A leucine in one helix of the target, the toxin YoeB from Candidatus Collierbacteria, draws side chains from every CDR of the starting nanobody. All structures and outcomes here are computed predictions, and none has been tested experimentally.

Target: MFTILPIDPEVIDQAKKHNLSKKFQKCCDLIVTNIVHPSLNVELMKPKQLEIYSFRIDRKYRALFLYQDNKQAIEIVAITVHYH

Starting binder: EVQLVESGGGLVQPGGSLRLSCAASGVNISNNIVGWFRQAPGKGREFVATHSGYRYTDRTNYADSVKGRFTISRDNAGNSVYLQMNSLRAEDTAVYYCLFFLLRGGAPENEYVYWGQGTQVTVSS

This is the structural model for those sequences.
């Protein structure tokens, strides 16, 4: 089970801007119970040494996050476009 | 437009020290991930150091080959990143690149990494 640290209002605003608020909340609920849930498709971003991860919100958008040192909490830092 | 300009490279003898600087413009480095990579001739880019500074995250990482010798730091007010390199060895010879990972929404994920132009560090007798 993971804790999501208080989310930066700017990230909340990004989700609203792209009409993702409900989908984003659903992803956050899944993370708390099962961060390895297949629909989240957690990925380590390149360059791997920065230790920036992402989870899938929908076909187009992902959220970037950082694991905390104890690996029991995450900090969501941005919403990105996953194109192609 | 985001620009990263490295400086402070040069020729130094083994055991010497250099301090690299990276001045950022077009973006504020606060609440972002910054770092240093290097590339020796004929090799790919190699991780050197990162500093992750976001609201609840403050983490520094180093490649094993530079731990205890190199120190990354940043000056958020001066919008600059530094790499203090001590006890330099011939194997540290490379072009050093400043890296900035922009944590801004709406951009494609492959467009979040910005690299500087590089500064040459040569460690030779």
């Amino acid at each position: 089970m993971f804790t999501i640290l208080p989310i930066d209002p700017e990230v909340i605003d990004q989700a609203k801007k792209h009409n993702l608020s409900k989908k984003f909340q659903k992803c956050c609920d899944l993370i708390v119970t099962n961060i390895v849930h297949p629909s989240l498709n957690v990925e380590l971003m390149k360059p791997k040494q920065l230790e920036i991860y992402s989870f899938r919100i929908d076909r187009k958008y992902r959220a970037l996050f950082l694991y905390q040192d104890n690996k029991q909490a995450i900090e969501i830092v941005a919403i990105t476009v996953h194109y192609h | 437009e985001v620009q990263l300009v490295e400086s402070g490279g040069g020729l130094v003898q083994p055991g010497g020290s250099l301090r690299l600087s990276c001045a950022a413009s077009g973006v504020n480095i606060s609440n972002n991930i910054v770092g240093w990579f290097r590339q020796a001739p004929g090799k790919g880019r190699e991780f050197v150091a990162t500093h992750s500074g976001y609201r609840y995250t403050d983490r520094t990482n180093y490649a094993d080959s530079v731990k205890g010798r190199f120190t990354i730091s940043r000056d958020n007010a001066g919008n600059s990143v530094y790499l203090q390199m001590n006890s330099l060895r011939a194997e540290d010879t490379a072009v050093y690149y400043c890296l900035f990972f922009l944590l801004r929404g709406g951009a494609p994920e492959n467009e979040y990494v910005y690299w500087g132009q590089g500064t040459q560090v040569t460690v030779s007798s």

Numbering runs sequentially along each chain, without an antibody scheme. The leucine is target L50, which forms a hydrophobic surface with I52, L64, L66 and V77. The binder's CDR2 also meets the target's acidic D8, E51, D69 and E75, while CDR3 follows the target strand from I79 to V81.

Once S52T/L103T is introduced, the predicted interaction strengthens. Binder T103 keeps the leucine's contact with target V77 and adds A78, while binder position 52 goes from grazing target L50 to grazing L66. Binder Y54 also settles against L66. A short, branched side chain may fit the strand better at 103, but neither mutation is tested alone. Both are carried forward.

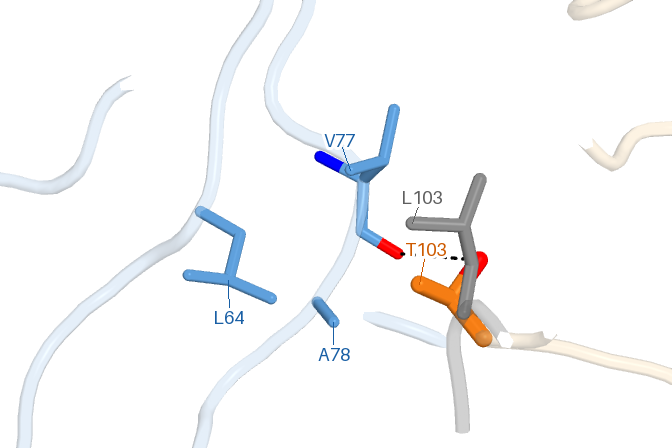
L103T beside target L64, V77 and A78, with the old side chain gray, the new one orange and target residues blue. In every panel, a dashed line is a polar contact in that particular model; the description keeps to bonds found in a majority of the models.

For binding to the target, Y54H is predicted to be detrimental. The tyrosine lies against target L66 and V77. Histidine keeps V77 and hydrogen-bonds to target E75, but leaves L66, which suggests that a polar contact is a poor trade for hydrophobic cover here.

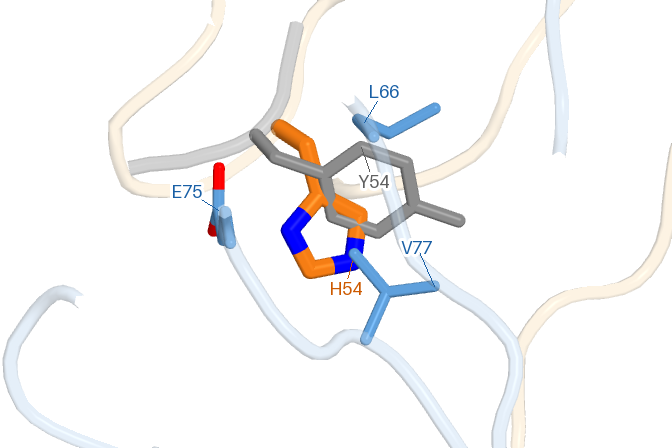
Y54H with target L66, E75 and V77.

In silico, the L99N/G105R variant's affinity declines relative to the running best. Binder L99 rests on target L50, which asparagine hardly reaches, and neither residue at binder position 105 holds a lasting contact. Poorer packing around L50 is a plausible cause, though the arginine may contribute.

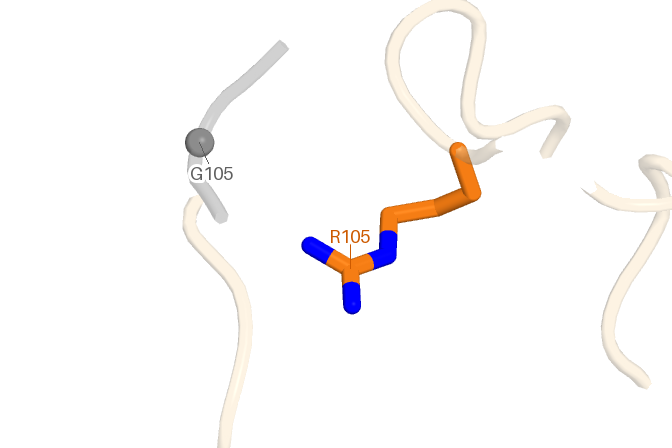
G105R, with the old binder laid onto the new pose and no target residue close enough to draw.

With I29F/Y112R in place, the modelled interaction strengthens. Binder position 29 makes no stable target contact before or after. Like the tyrosine, binder R112 lies against target L64 and hydrogen-bonds to T80, though it no longer packs against T80. Binder Y54 shifts from target L66 toward D8 and E75. These contacts do not clearly explain the gain. Both mutations join the running best.

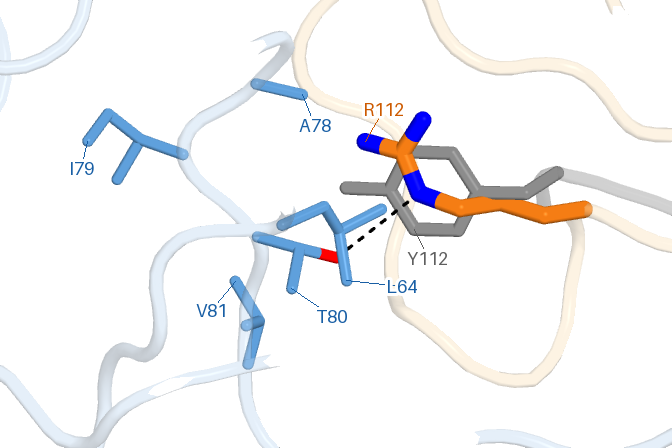
Y112R with target L64 and the stretch from A78 to V81.

G105L is computed to be detrimental to binding. The glycine's backbone hydrogen bond to target Q14 gives way to leucine packing against E10, V11 and A78, and binder R104 loses its salt bridges to target D8 and E10. The added side chain seems to disturb the loop more than its packing repays.

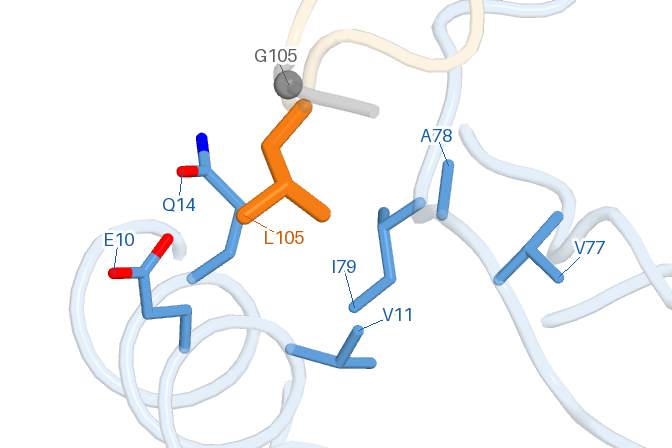
G105L among target E10, V11, Q14 and A78.

The Y56W variant's predicted affinity is on par with the running best. Tryptophan covers target L5, P6 and E75 as tyrosine does, and keeps the backbone hydrogen bond to E75. An added bond to the P6 backbone brings no evident benefit, and the tyrosine stays.

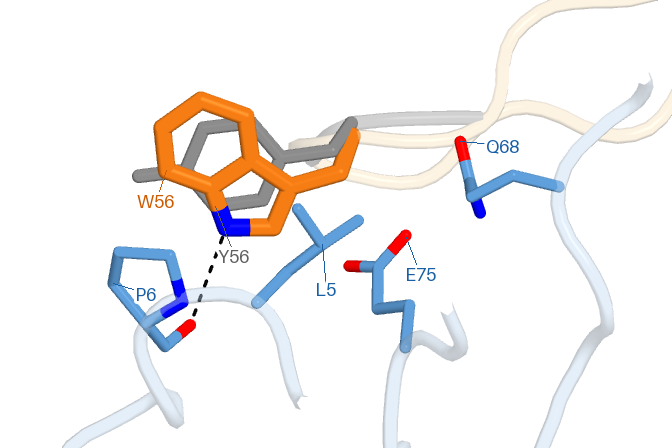
Y56W with target L5, P6, Q68 and E75.

Once Y56L/T103R is introduced, the predicted interaction weakens. Binder L56 preserves the tyrosine's contacts. Binder R103 trades packing on target V77 for a salt bridge to E10, while its neighbor R104 loses its bridges to target D8 and E10. The arginines may compete for one acidic patch, though this variant cannot separate the mutations.

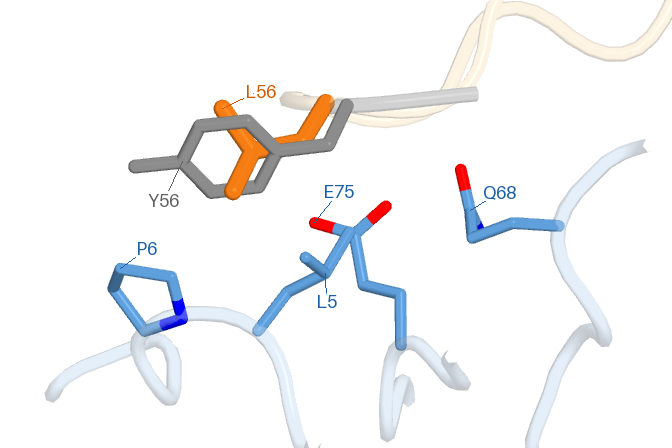
Y56L with target L5, P6, Q68 and E75.

For modelled binding, L99Y/E109L is detrimental. Binder Y99 keeps target L50 and adds P47. Binder L109 retains the glutamate's backbone bonds and its packing against target M45 and H82, but cannot make the side-chain hydrogen bond to H82. That loss may be responsible, as may the extra bulk at 99.

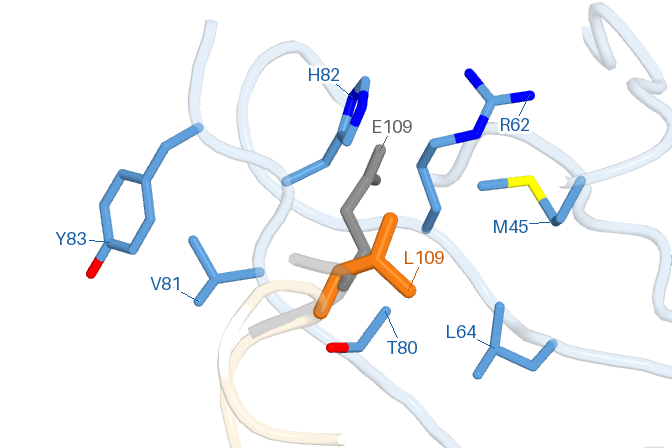
E109L with target M45, R62, T80, V81 and H82.

In silico, the Y54L variant's affinity improves over the running best. The tyrosine's hydrogen bonds to target D8 and the V77 backbone disappear, and leucine sits against target L66 instead. Binder I33 and F37 close onto target L50, and binder R55 gains a backbone bond to target E75. A compact hydrophobic side chain appears to seat the binder better than the polar ring does. Y54L is kept.

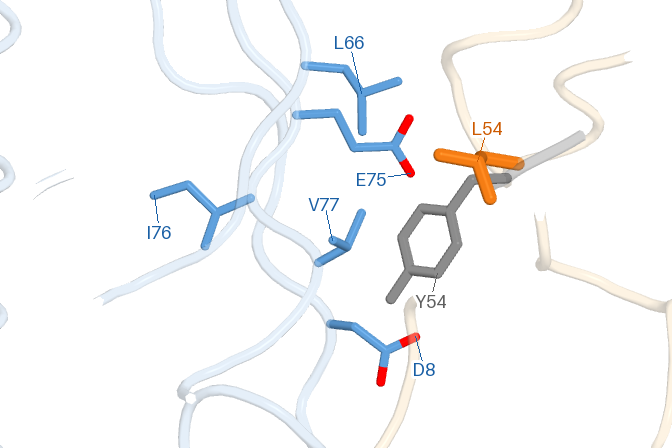
Y54L with target D8, L66, E75 and V77.

Once R59F/E109N is introduced, the computed interaction weakens sharply. Binder R59 forms salt bridges with target E51 and D69 and bonds to the Y67 backbone, whereas phenylalanine only brushes Y67 and D69. Binder N109 loses the glutamate's whole grip on target M45 and T80 to H82. Polar anchors in separate loops go together, so the share of each is unknown.

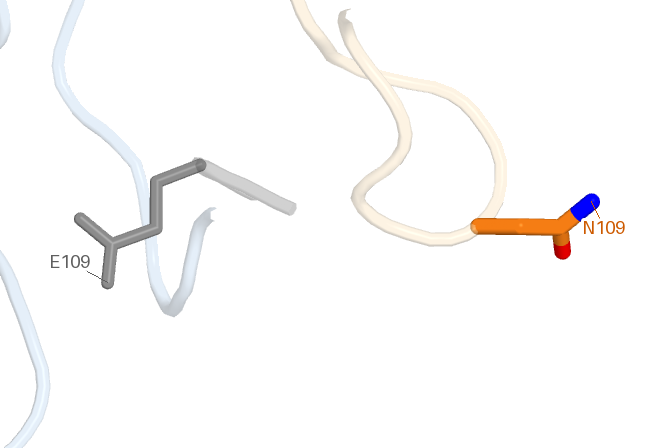
E109N, with the old binder laid onto the new pose and no target residue near enough to show.

For predicted binding, I33S/R55K is neutral. Binder S33 still touches target L50 but no longer I52. Binder K55 keeps the backbone bond to target E75 and drops the salt bridge to D8. The lost contacts look dispensable, unless the mutations offset each other. Neither is kept.

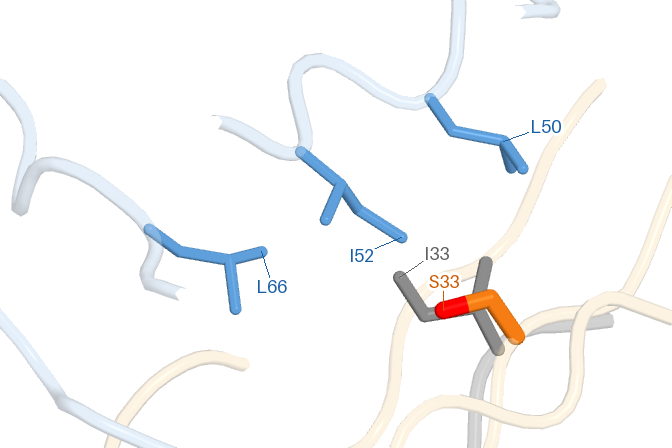
I33S with target L50, I52 and L66.

The Y56L variant's computed affinity is level with the running best. Leucine loses target P6 but holds L5, E75 and the backbone bond to E75, so a ring seems unnecessary here. This points to T103R as the likelier cost in Y56L/T103R, although the background has since changed. The tyrosine stays.

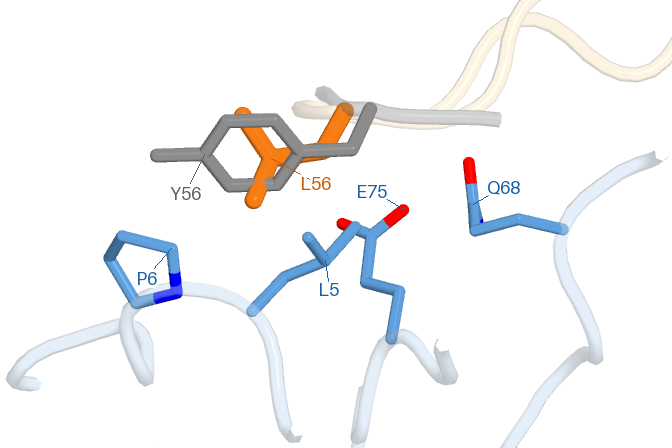
Y56L beside target L5, P6, Q68 and E75.

With R55S/G106D introduced, the modelled interaction persists essentially unaltered. Binder S55 gives up the salt bridge to target D8 and keeps its backbone bond to E75. Where binder G106 only skims target Q14 and I79, aspartate forms a salt bridge with K17 and a hydrogen bond with H18. Gain and loss may cancel, or both may be small. The pair is not carried forward.

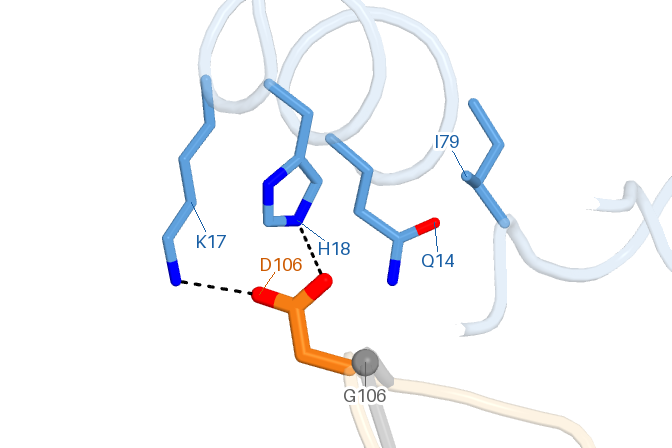
G106D with target Q14, K17, H18 and I79.

For binding to the target, L54A/F101L is predicted to be detrimental. Alanine scarcely reaches target L66, which binder L54 covers. Binder L101 still meets target L50 and I52, though with a smaller side chain. Either mutation could leave the hydrophobic surface less well filled.

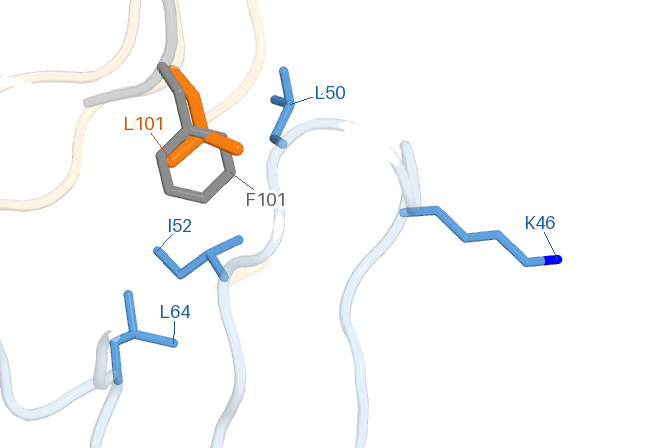
F101L with target K46, L50, I52 and L64.

In silico, the I33F/T57S variant's affinity falls far below the running best. Binder S57 keeps the hydrogen bonds to target Q68 and E75 but, lacking threonine's methyl group, loses L66. Binder F33 reaches that leucine as well as target L50 and I52, and binder R104 loses its bridge to target D8. Crowding by the ring or the missing methyl may matter, but the contacts do not account for so large a drop.

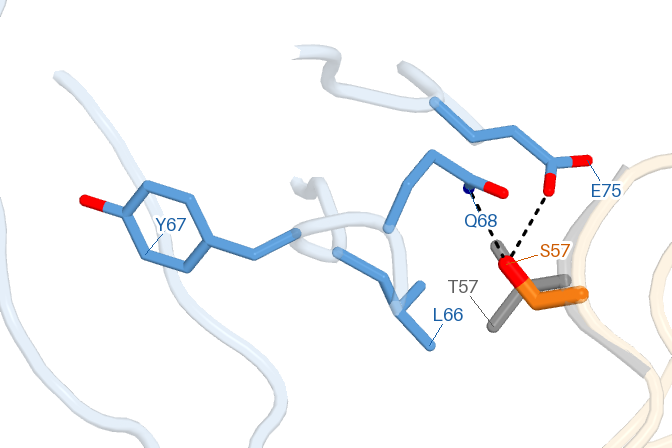
T57S with target L66, Y67, Q68 and E75.

Once Y56W/P108L is introduced, the predicted interaction weakens. Binder P108 only grazes target T80 and V81, while leucine bonds to them through its backbone and spreads over Q14, H18, Y61 and I79. On either side, binder A107 loses its bond to target T80 and binder E109 leaves target M45. Since Y56W alone is neutral in an earlier background, reshaping of CDR3 by P108L is the likelier cause.

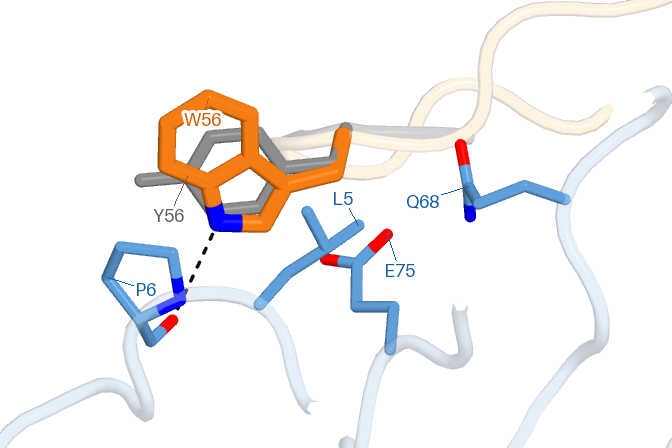
Y56W beside target L5, P6, Q68 and E75.

For computed binding, G105V is detrimental. Valine presses against target E10, V11, Q14 and A78, but the glycine's backbone bond to E10 is lost, and binder I33 and F37 come off target L50. As with leucine, a side chain here seems to cost contacts elsewhere.

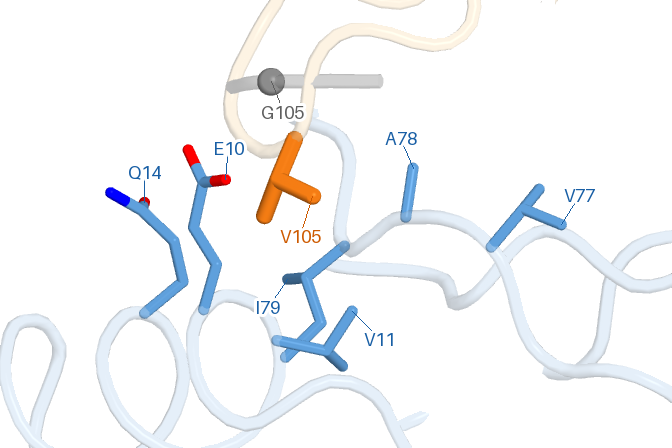
G105V among target E10, V11, Q14 and A78.

The best design overall carries I29F/S52T/Y54L/L103T/Y112R. It is predicted to bind far better than the start, and its interface is modelled with confidence.

Final binder: EVQLVESGGGLVQPGGSLRLSCAASGVNFSNNIVGWFRQAPGKGREFVATHTGLRYTDRTNYADSVKGRFTISRDNAGNSVYLQMNSLRAEDTAVYYCLFFLTRGGAPENERVYWGQGTQVTVSS

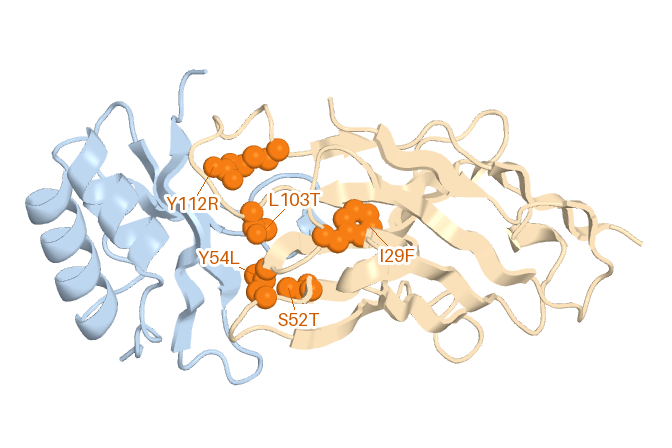
The final complex, with the target pale blue, the binder pale orange and side chains that differ from the start as orange spheres.

The predictions favor a binder that covers the target's hydrophobic surface with closely fitting side chains: binder F37, L99 and F101 around target L50, and leucine at binder position 54 against target L66. Y54L is the only gain traced to a single mutation. Binder T103 on target V77 and binder R112 on target L64 and T80 each arrive with a partner mutation.

Around that core, the favored design keeps its polar anchors: binder T57 to target Q68 and E75, binder R59 to target E51 and D69, binder R104 to target D8 and E10, and binder E109 to target H82 and the adjoining backbone. Binder positions 55 and 56 bond through their backbones and tolerate the side chains tried.

In the binder, the predictions disfavor replacing G105 or putting histidine at 54. Paired mutations also argue, less certainly, against bulk at 33, trimming at 54, 57 or 101, arginine at 103, and replacing R59, L99, P108 or E109. A larger side chain that adds contacts of its own while displacing its neighbors' tends to lower predicted affinity.